Nanobody variants against a bacterial (2Fe-2S)-binding protein

The target is a bacterial (2Fe-2S)-binding protein. The site considered here spans a strand, a short stretch of helix and neighbouring loops, mixing charged and nonpolar side chains with several glycines.

Target sequence: MPKLTVEGVGEFEVPAGKRLVLALVDEAGVDQLHACGGKAACTTCKVEFVSGEPDQMTEAEKRVLAAKGLSGVRLSCQIACDADLAVRCVSRFAGSGRKNAGTRPGDAIDPPPAWTTKG

Starting nanobody: EVQLVESGGGVVQPGGSLRLSCAASGFTFSNTNFYWYRQAAGIERELIASINRYGYTEYVDSVKGRFTISRDNSENTMYLQMNSLRAEDTGLYYCAAIPYSRIGSYWDYRYLYWGQGTLVTVSS

Here is the predicted structure of the unmutated complex.
């Protein structure tokens, strides 16, 4: 099973292929924001990688990050845990002032992934 | 039914100590992240401390080193030990929870549940 390390929280064994956003809330117990429900329609699921950042990203992720002018972060809803990963959770529900963290994302990456490389 | 009940608030002099308790029921306590918020008059609630289900703690700078959040899974109770209290710590203190209880085979991690609050007054 891949190992997910969340800086300042712990290390967790996660099912291979699980969406990172789901592993953060389920295995790591982090109050990770996912306001759009994991559809790459927002950036609240953003994380910073410490190690193990995948070379590939979905076109949806690439488009949203570019449109928002964000660098140094990845969208956890667009990443599957296929290898050992280490991240920092920088977008937390508690203390955000939001009424909820968003609808729980589905098990599969949505929109259906069209893979590209980091630019 | 999810219930969170705070207790331990009161009037204390500056430099004093209080211990707040949050008794929880209606969900699996050991799977749950807990939070303390406080609200001074005329101000929005602010998160001041958190403890996750693994015991990891975080604090805002204004309370760090003075307040300690803790949990006792066998007693279904979360605590806030407040030392070196200051006038600016006066306010209504709320415990809050994000339970991991499974409802219909689905983890519902997106809701924050609140207690009713307990009043802390720091005055000479």
């Amino acid at each position: 099973m891949p190992k997910l390390t969340v800086e300042g929280v712990g290390e967790f064994e996660v099912p291979a292929g699980k969406r990172l956003v789901l592993a953060l809330v389920d295995e790591a117990g982090v109050d990770q924001l996912h306001a759009c429900g994991g559809k790459a329609a927002c950036t609240t699921c953003k994380v910073e990688f410490v190690s193990g950042e995948p070379d590939q990203m979905t076109e949806a992720e690439k488009r949203v990050l570019a449109a928002k002018g964000l660098s140094g972060v990845r969208l956890s809803c667009q990443i599957a845990c296929d290898a050992d990963l280490a991240v920092r959770c920088v977008s937390r529900f508690a203390g955000s002032g939001r009424k909820n963290a968003g609808t729980r994302p589905g098990d599969a990456i949505d929109p259906p992934p069209a893979w590209t490389t980091k630019g | 039914e999810v219930q969170l009940v705070e207790s331990g608030g009161g009037v204390v002099q500056p430099g004093g100590s209080l211990r707040l308790s949050c008794a929880a029921s209606g969900f699996t306590f050991s799977n749950t992240n807990f939070y303390w918020y406080r609200q001074a008059a005329g101000i929005e609630r602010e998160l001041i401390a958190s403890i996750n289900r693994y015991g990891y703690t975080e604090y805002v700078d204004s309370v760090k080193g003075r307040f300690t959040i803790s949990r006792d899974n066998s007693e279904n109770t979360m605590y806030l030990q407040m030392n070196s209290l200051r006038a600016e710590d006066t306010g209504l203190y709320y415990c809050a929870a994000i339970p991991y209880s499974r409802i219909g085979s689905y983890w519902d991690y997106r809701y924050l549940y609140w207690g009713q609050g307990t009043l802390v007054t720091v005055s000479s």

Every structure and outcome described here comes from computational prediction rather than measurement. Each variant is built on and compared with the template, meaning the best design so far. Numbering runs sequentially along each chain, without an antibody scheme. All changes are in the nanobody, whose binding loops are CDR1, CDR2 and CDR3.

1. Q: The starting nanobody has no reliable placement on the target, so its contacts are unknown. What happens with Y35I in CDR1 and Y100H in CDR3?

A: The variant ranks lower, and the start remains the template. Two tyrosines give way to smaller side chains, but the placement stays uncertain, so no contact explains the drop.

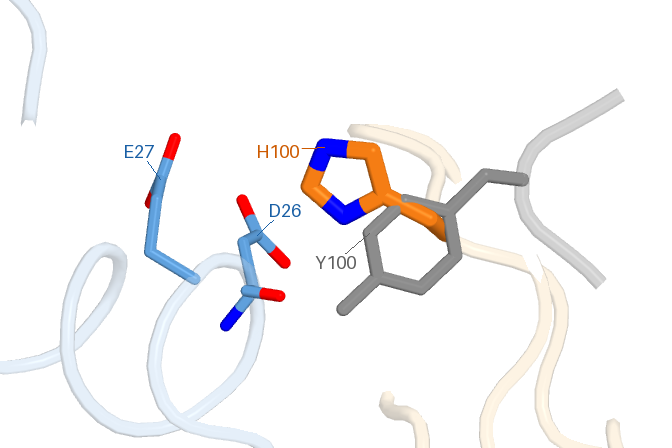
Y100H is overlaid near target D26 and E27, with the old side chain gray, the new one orange and target residues blue. Here and below, any dashes link polar atoms that lie close in one sampled model; the text goes by what most predictions agree on, which may be fewer bonds.

2. Q: R53Y swaps a positive CDR2 side chain, with no known partner, for an aromatic one. How does it fare?

A: The change is predicted to be damaging, and R53 stays. Tyrosine lacks arginine's charge and flexibility, though without a dependable pose the cause is unclear.

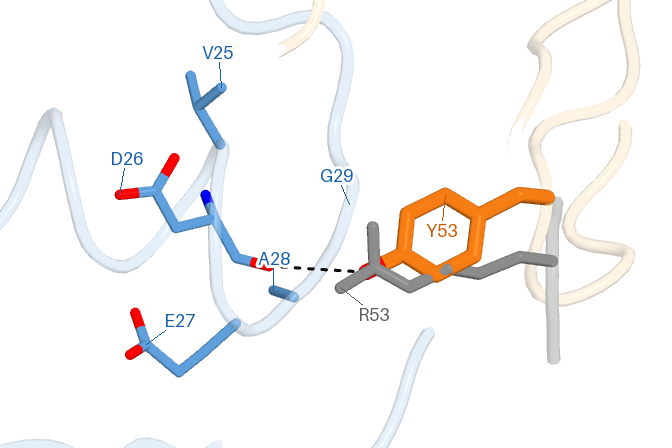
R53Y is shown beside target residues V25 through G29.

3. Q: Y106E and R110E put acids at two CDR3 positions whose contacts are undefined. What follows?

A: This pair ranks lower and is dropped. The loop becomes markedly more negative, yet the nanobody still has no clear position on the target.

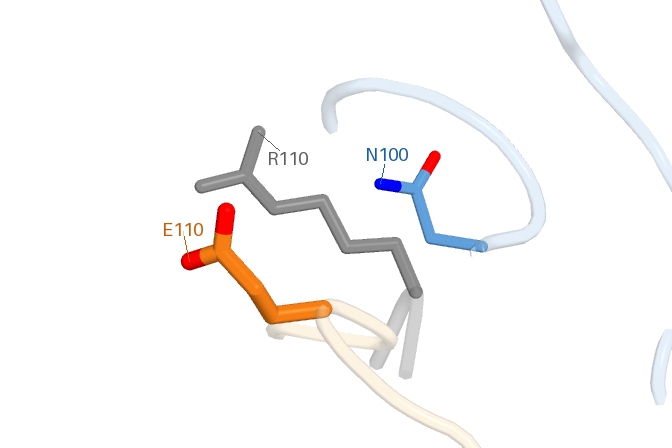
R110E appears near target N100, with the two designs overlaid.

4. Q: N33E adds a negative charge to CDR1, and Y111R a positive one to CDR3. Neither old residue has an established contact. What is the effect?

A: Together they are predicted to be damaging. The pose remains unresolved, and the effect cannot be assigned to either change.

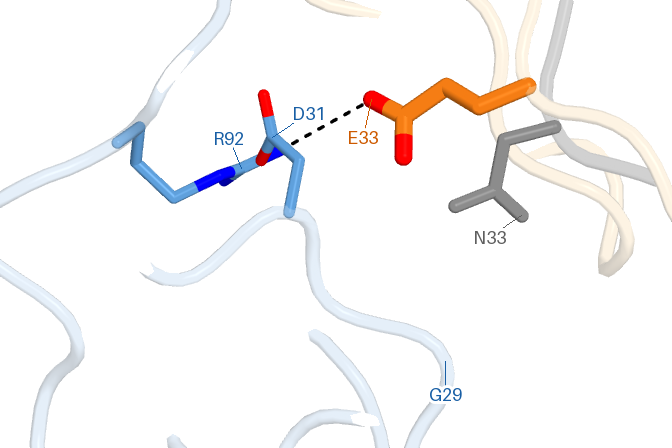
N33E is drawn with target G29, D31 and R92.

5. Q: E58D shortens an acid in CDR2, while L112Y puts a ring in CDR3, again at positions without known partners. How does this compare?

A: It ranks below the template. No trustworthy interface emerges to show whether the shorter reach or the added bulk matters.

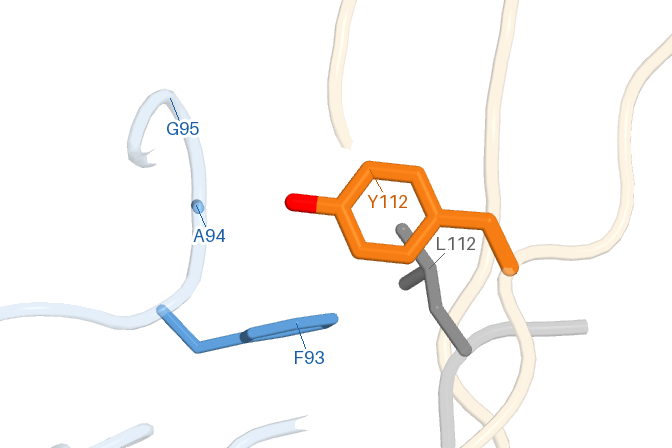
L112Y is shown with target F93, A94 and G95.

6. Q: R53D reverses a CDR2 charge, and I98L moves a side-chain branch in CDR3. Their original contacts are unknown too. What results?

A: The combination is predicted to be damaging, and the placement is still uncertain. Alongside R53Y, this hints that arginine suits position 53, although I98L may contribute.

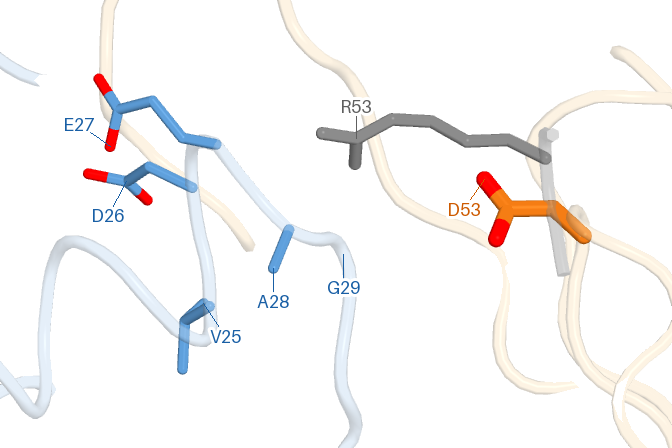
R53D appears alongside target residues V25 through G29.

7. Q: Y106G removes a CDR3 side chain, and R110T replaces a long, charged one with a small, polar one. With no defined contacts to go on, how does the variant rank?

A: It ranks far higher and becomes the template, now with a credible pose. G106 only grazes target D26 and R104, as T110 does target K99 and N100. Such faint contacts explain little. Less bulk or a more flexible backbone may let CDR3 settle against the target in a way the two glutamates do not.

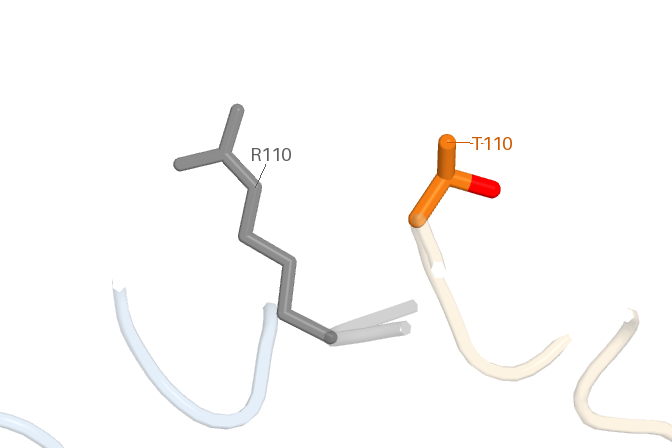
R110T is shown in an overlay, with no target residue near enough to draw.

8. Q: L112 in CDR3 rests against target F93. What does L112E do?

A: It is predicted to stabilize the complex and is carried forward. E112 still lies against target F93, plausibly through its methylene groups. Nanobody I98 gains contact with target A94, while Y100 meets target V25 and hydrogen bonds to target D26. In exchange, W107 loses its hold on target D26, and Y109 its bond to the target's Q32 backbone. The benefit may come from this wider adjustment of CDR3.

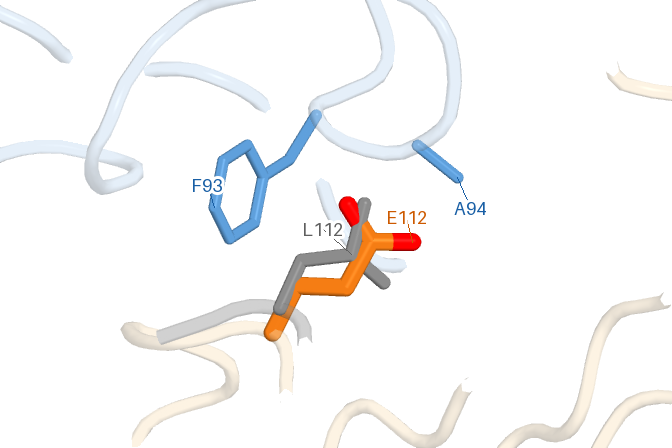
L112E is drawn beside target F93 and A94.

9. Q: E58 in CDR2 forms a salt bridge with target R92, and T110 in CDR3 bonds backbone to backbone with target A101. What comes of E58R with T110I?

A: The pair is predicted to be severely damaging, and no reliable pose survives. Arginine at 58 would face another positive charge, a likely source of repulsion, though isoleucine may also disturb CDR3.

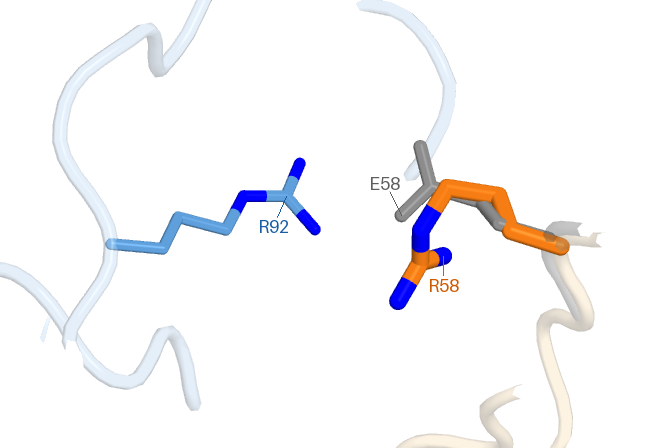
E58R is shown near target R92, with the designs superimposed.

10. Q: Y100 in CDR3 lies against V25 and D26 of the target helix and hydrogen bonds to the latter. How does Y100L fare?

A: It ranks lower, so tyrosine stays. Leucine finds no lasting contact, although nanobody N52 now touches target G29. A shorter, branched side chain probably fills this space less well than a flat ring.

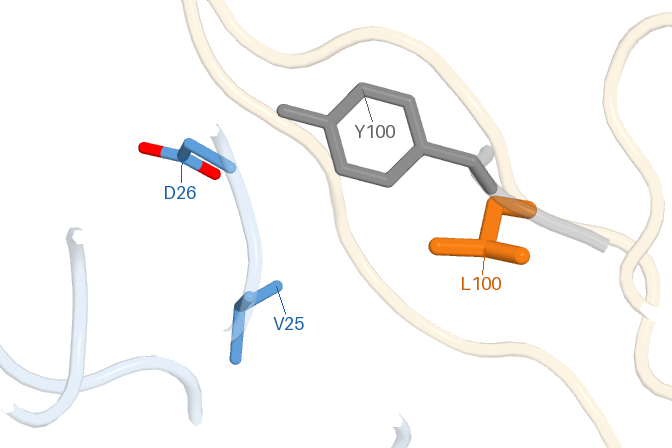
Y100L appears with target V25 and D26.

11. Q: Y56 in CDR2 sits against V9 on the target strand. What is the effect of Y56L?

A: The change is predicted to be tolerated, ranking about level, and is not adopted. Leucine touches target V9 and F12, while Y100 loses contact with target V25. Nonpolar surface, which either residue supplies, seems sufficient at 56.

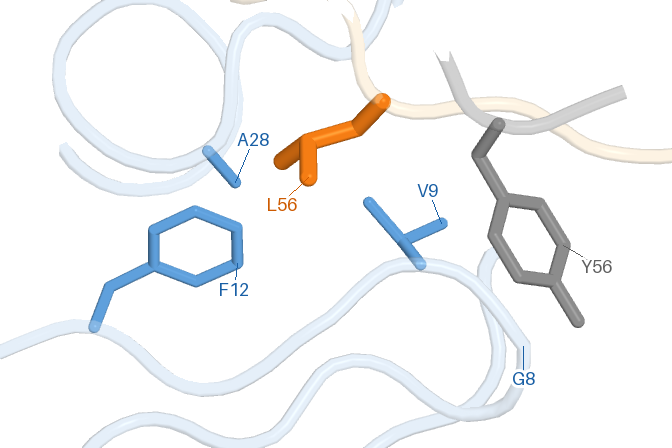
Y56L is shown among target G8, V9, F12 and A28.

12. Q: In CDR3, Y100 contacts target V25 and D26, and Y111 leans on target N100. What happens with Y100R and Y111S?

A: The variant ranks far lower. R100 hydrogen bonds to the target's D26 backbone, and S111 merely brushes target F93. Nanobody I103, W107 and Y109 gain contacts with target R104, D26 and A101, respectively. These apparently cannot make up for losing two aromatic rings, whose separate contributions are unknown.

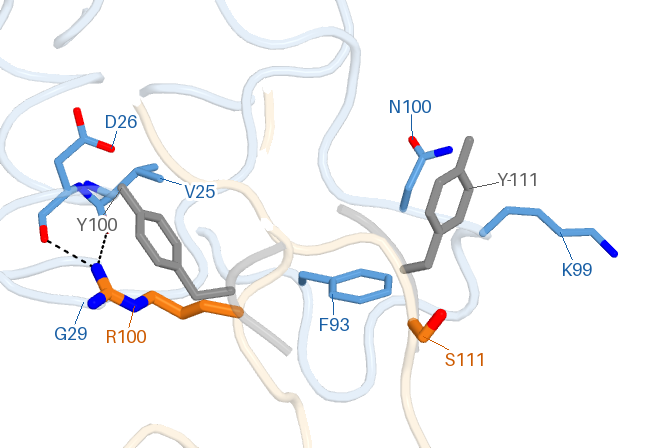
Y100R and Y111S are drawn with target V25, D26, G29, F93, K99 and N100.

13. Q: I98, near the start of CDR3, nestles against target D31, F93 and A94. How does I98P compare?

A: It is predicted to destabilize the complex greatly, leaving no dependable placement. Proline restricts the backbone and lacks an amide hydrogen, so it may distort the loop as well as remove isoleucine's packing.

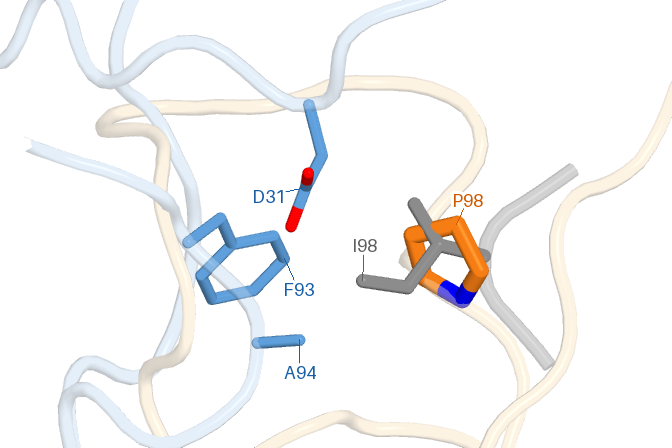
I98P is superimposed near target D31, F93 and A94.

14. Q: Y35 in CDR1 hydrogen bonds to target D31 and touches target A94. What does Y35M do?

A: The ranking hardly moves, and the template keeps tyrosine. Methionine retains the contact with target A94 but not the hydrogen bond. Elsewhere, I103 meets target R104 and W107 engages target D26, while Y100 loses its contact with target V25 and its bond to target D26, and D108 its bond to target H34. Gains and losses may roughly cancel.

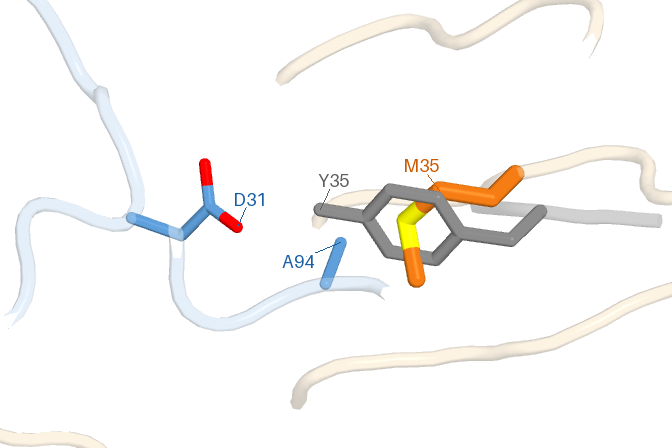
Y35M appears beside target D31 and A94.

15. Q: In CDR3, Y109 spreads across target V25, G29, V30 and D31, and Y111 touches target N100. What follows from Y109N with Y111F?

A: The variant falls far below the template, and its pose becomes uncertain. Losing the broad ring at 109 is the likelier cause, since phenylalanine preserves the ring at 111, but neither change is tested alone.

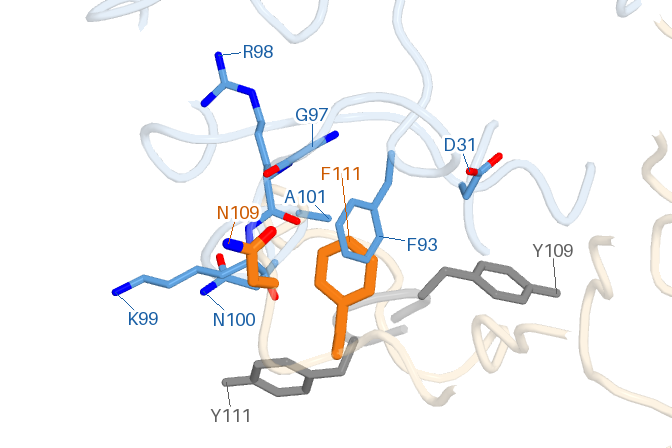
Y109N and Y111F are overlaid near target D31, F93 and G97 through A101.

16. Q: Y54 in CDR2 contacts target F12 and A28 and bonds to the target's E27 backbone. Y100 in CDR3 rests on target V25 and D26, bonding to the latter. How do Y54L and Y100F fare together?

A: They are predicted to be advantageous, and both enter the template. L54 keeps only target A28, while F100 lightly touches target V25 and G29 through D31. Nanobody N52 gains contact with target G29, and W107 regains its packing and backbone bond with target D26. D108 loses its bond to target H34, and Y109 its contact with target V30. Since both changed residues give up interactions, the benefit may lie in how their neighbours settle, and neither can be credited alone.

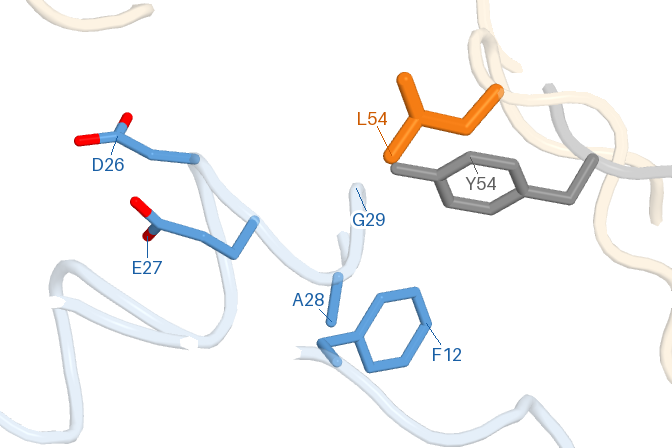
Y54L is shown with target F12 and D26 through G29.

17. Q: E58 in CDR2 touches target V9 and pairs with target R92, while Y111 in CDR3 now only skims target F93 and K99. What is the result of E58T with Y111M?

A: This pair is predicted to be strongly damaging and is set aside. Neither new residue holds a steady contact. N52 also parts from target G29, and Y109 loses a hydrogen bond to target H34. The missing salt bridge is a plausible cause, though Y111M may share responsibility.

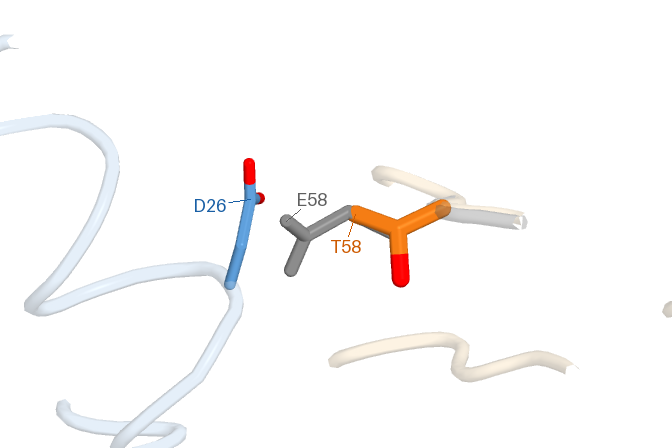
E58T appears in an overlay of the two designs, with target D26 drawn.

The best design overall is variant 16, carrying Y54L, Y100F, Y106G, R110T and L112E. It ranks far above the start, and its interface is predicted with confidence.

Final nanobody: EVQLVESGGGVVQPGGSLRLSCAASGFTFSNTNFYWYRQAAGIERELIASINRLGYTEYVDSVKGRFTISRDNSENTMYLQMNSLRAEDTGLYYCAAIPFSRIGSGWDYTYEYWGQGTLVTVSS

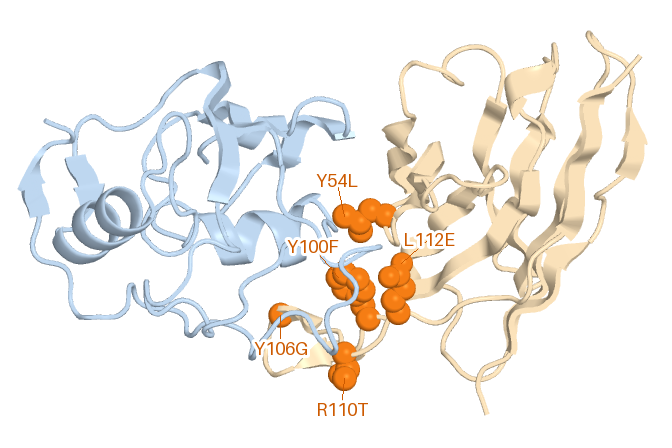
The whole final complex shows the target in pale blue and the nanobody in pale orange, with side chains that differ from the start as orange spheres.

The predictions favor a binder that covers the target's loops with nonpolar and aromatic CDR3 side chains. I98 fits against target D31, F93 and A94. Y109 spans target V25, D31, F93 and A101 and hydrogen bonds to the target's H34 and Q32 backbone. Glutamate is preferred to leucine at 112, where it lies along target F93 and A94 and bonds to the target's G95 backbone. W107 rests on target D26 and makes backbone bonds to target D26 and R104.

Around these, the modelled interface pairs polar side chains with the target's backbone: N33 with target G29, framework Y37 with target G95, N52 with target A28, and R53 with target V25 and D26. Glutamate appears favored at 58, opposite target R92, although every replacement there comes with a second change. There is latitude for tyrosine or methionine at 35 and tyrosine or leucine at 56. Glycine at 106 with threonine at 110 is favored as a pair, as is leucine at 54 with phenylalanine at 100.

The predictions argue against proline at 98, leucine at 100 and tyrosine at 53. Less directly, the paired changes warn against losing the acid at 58 or the aromatic rings at 109 and 111.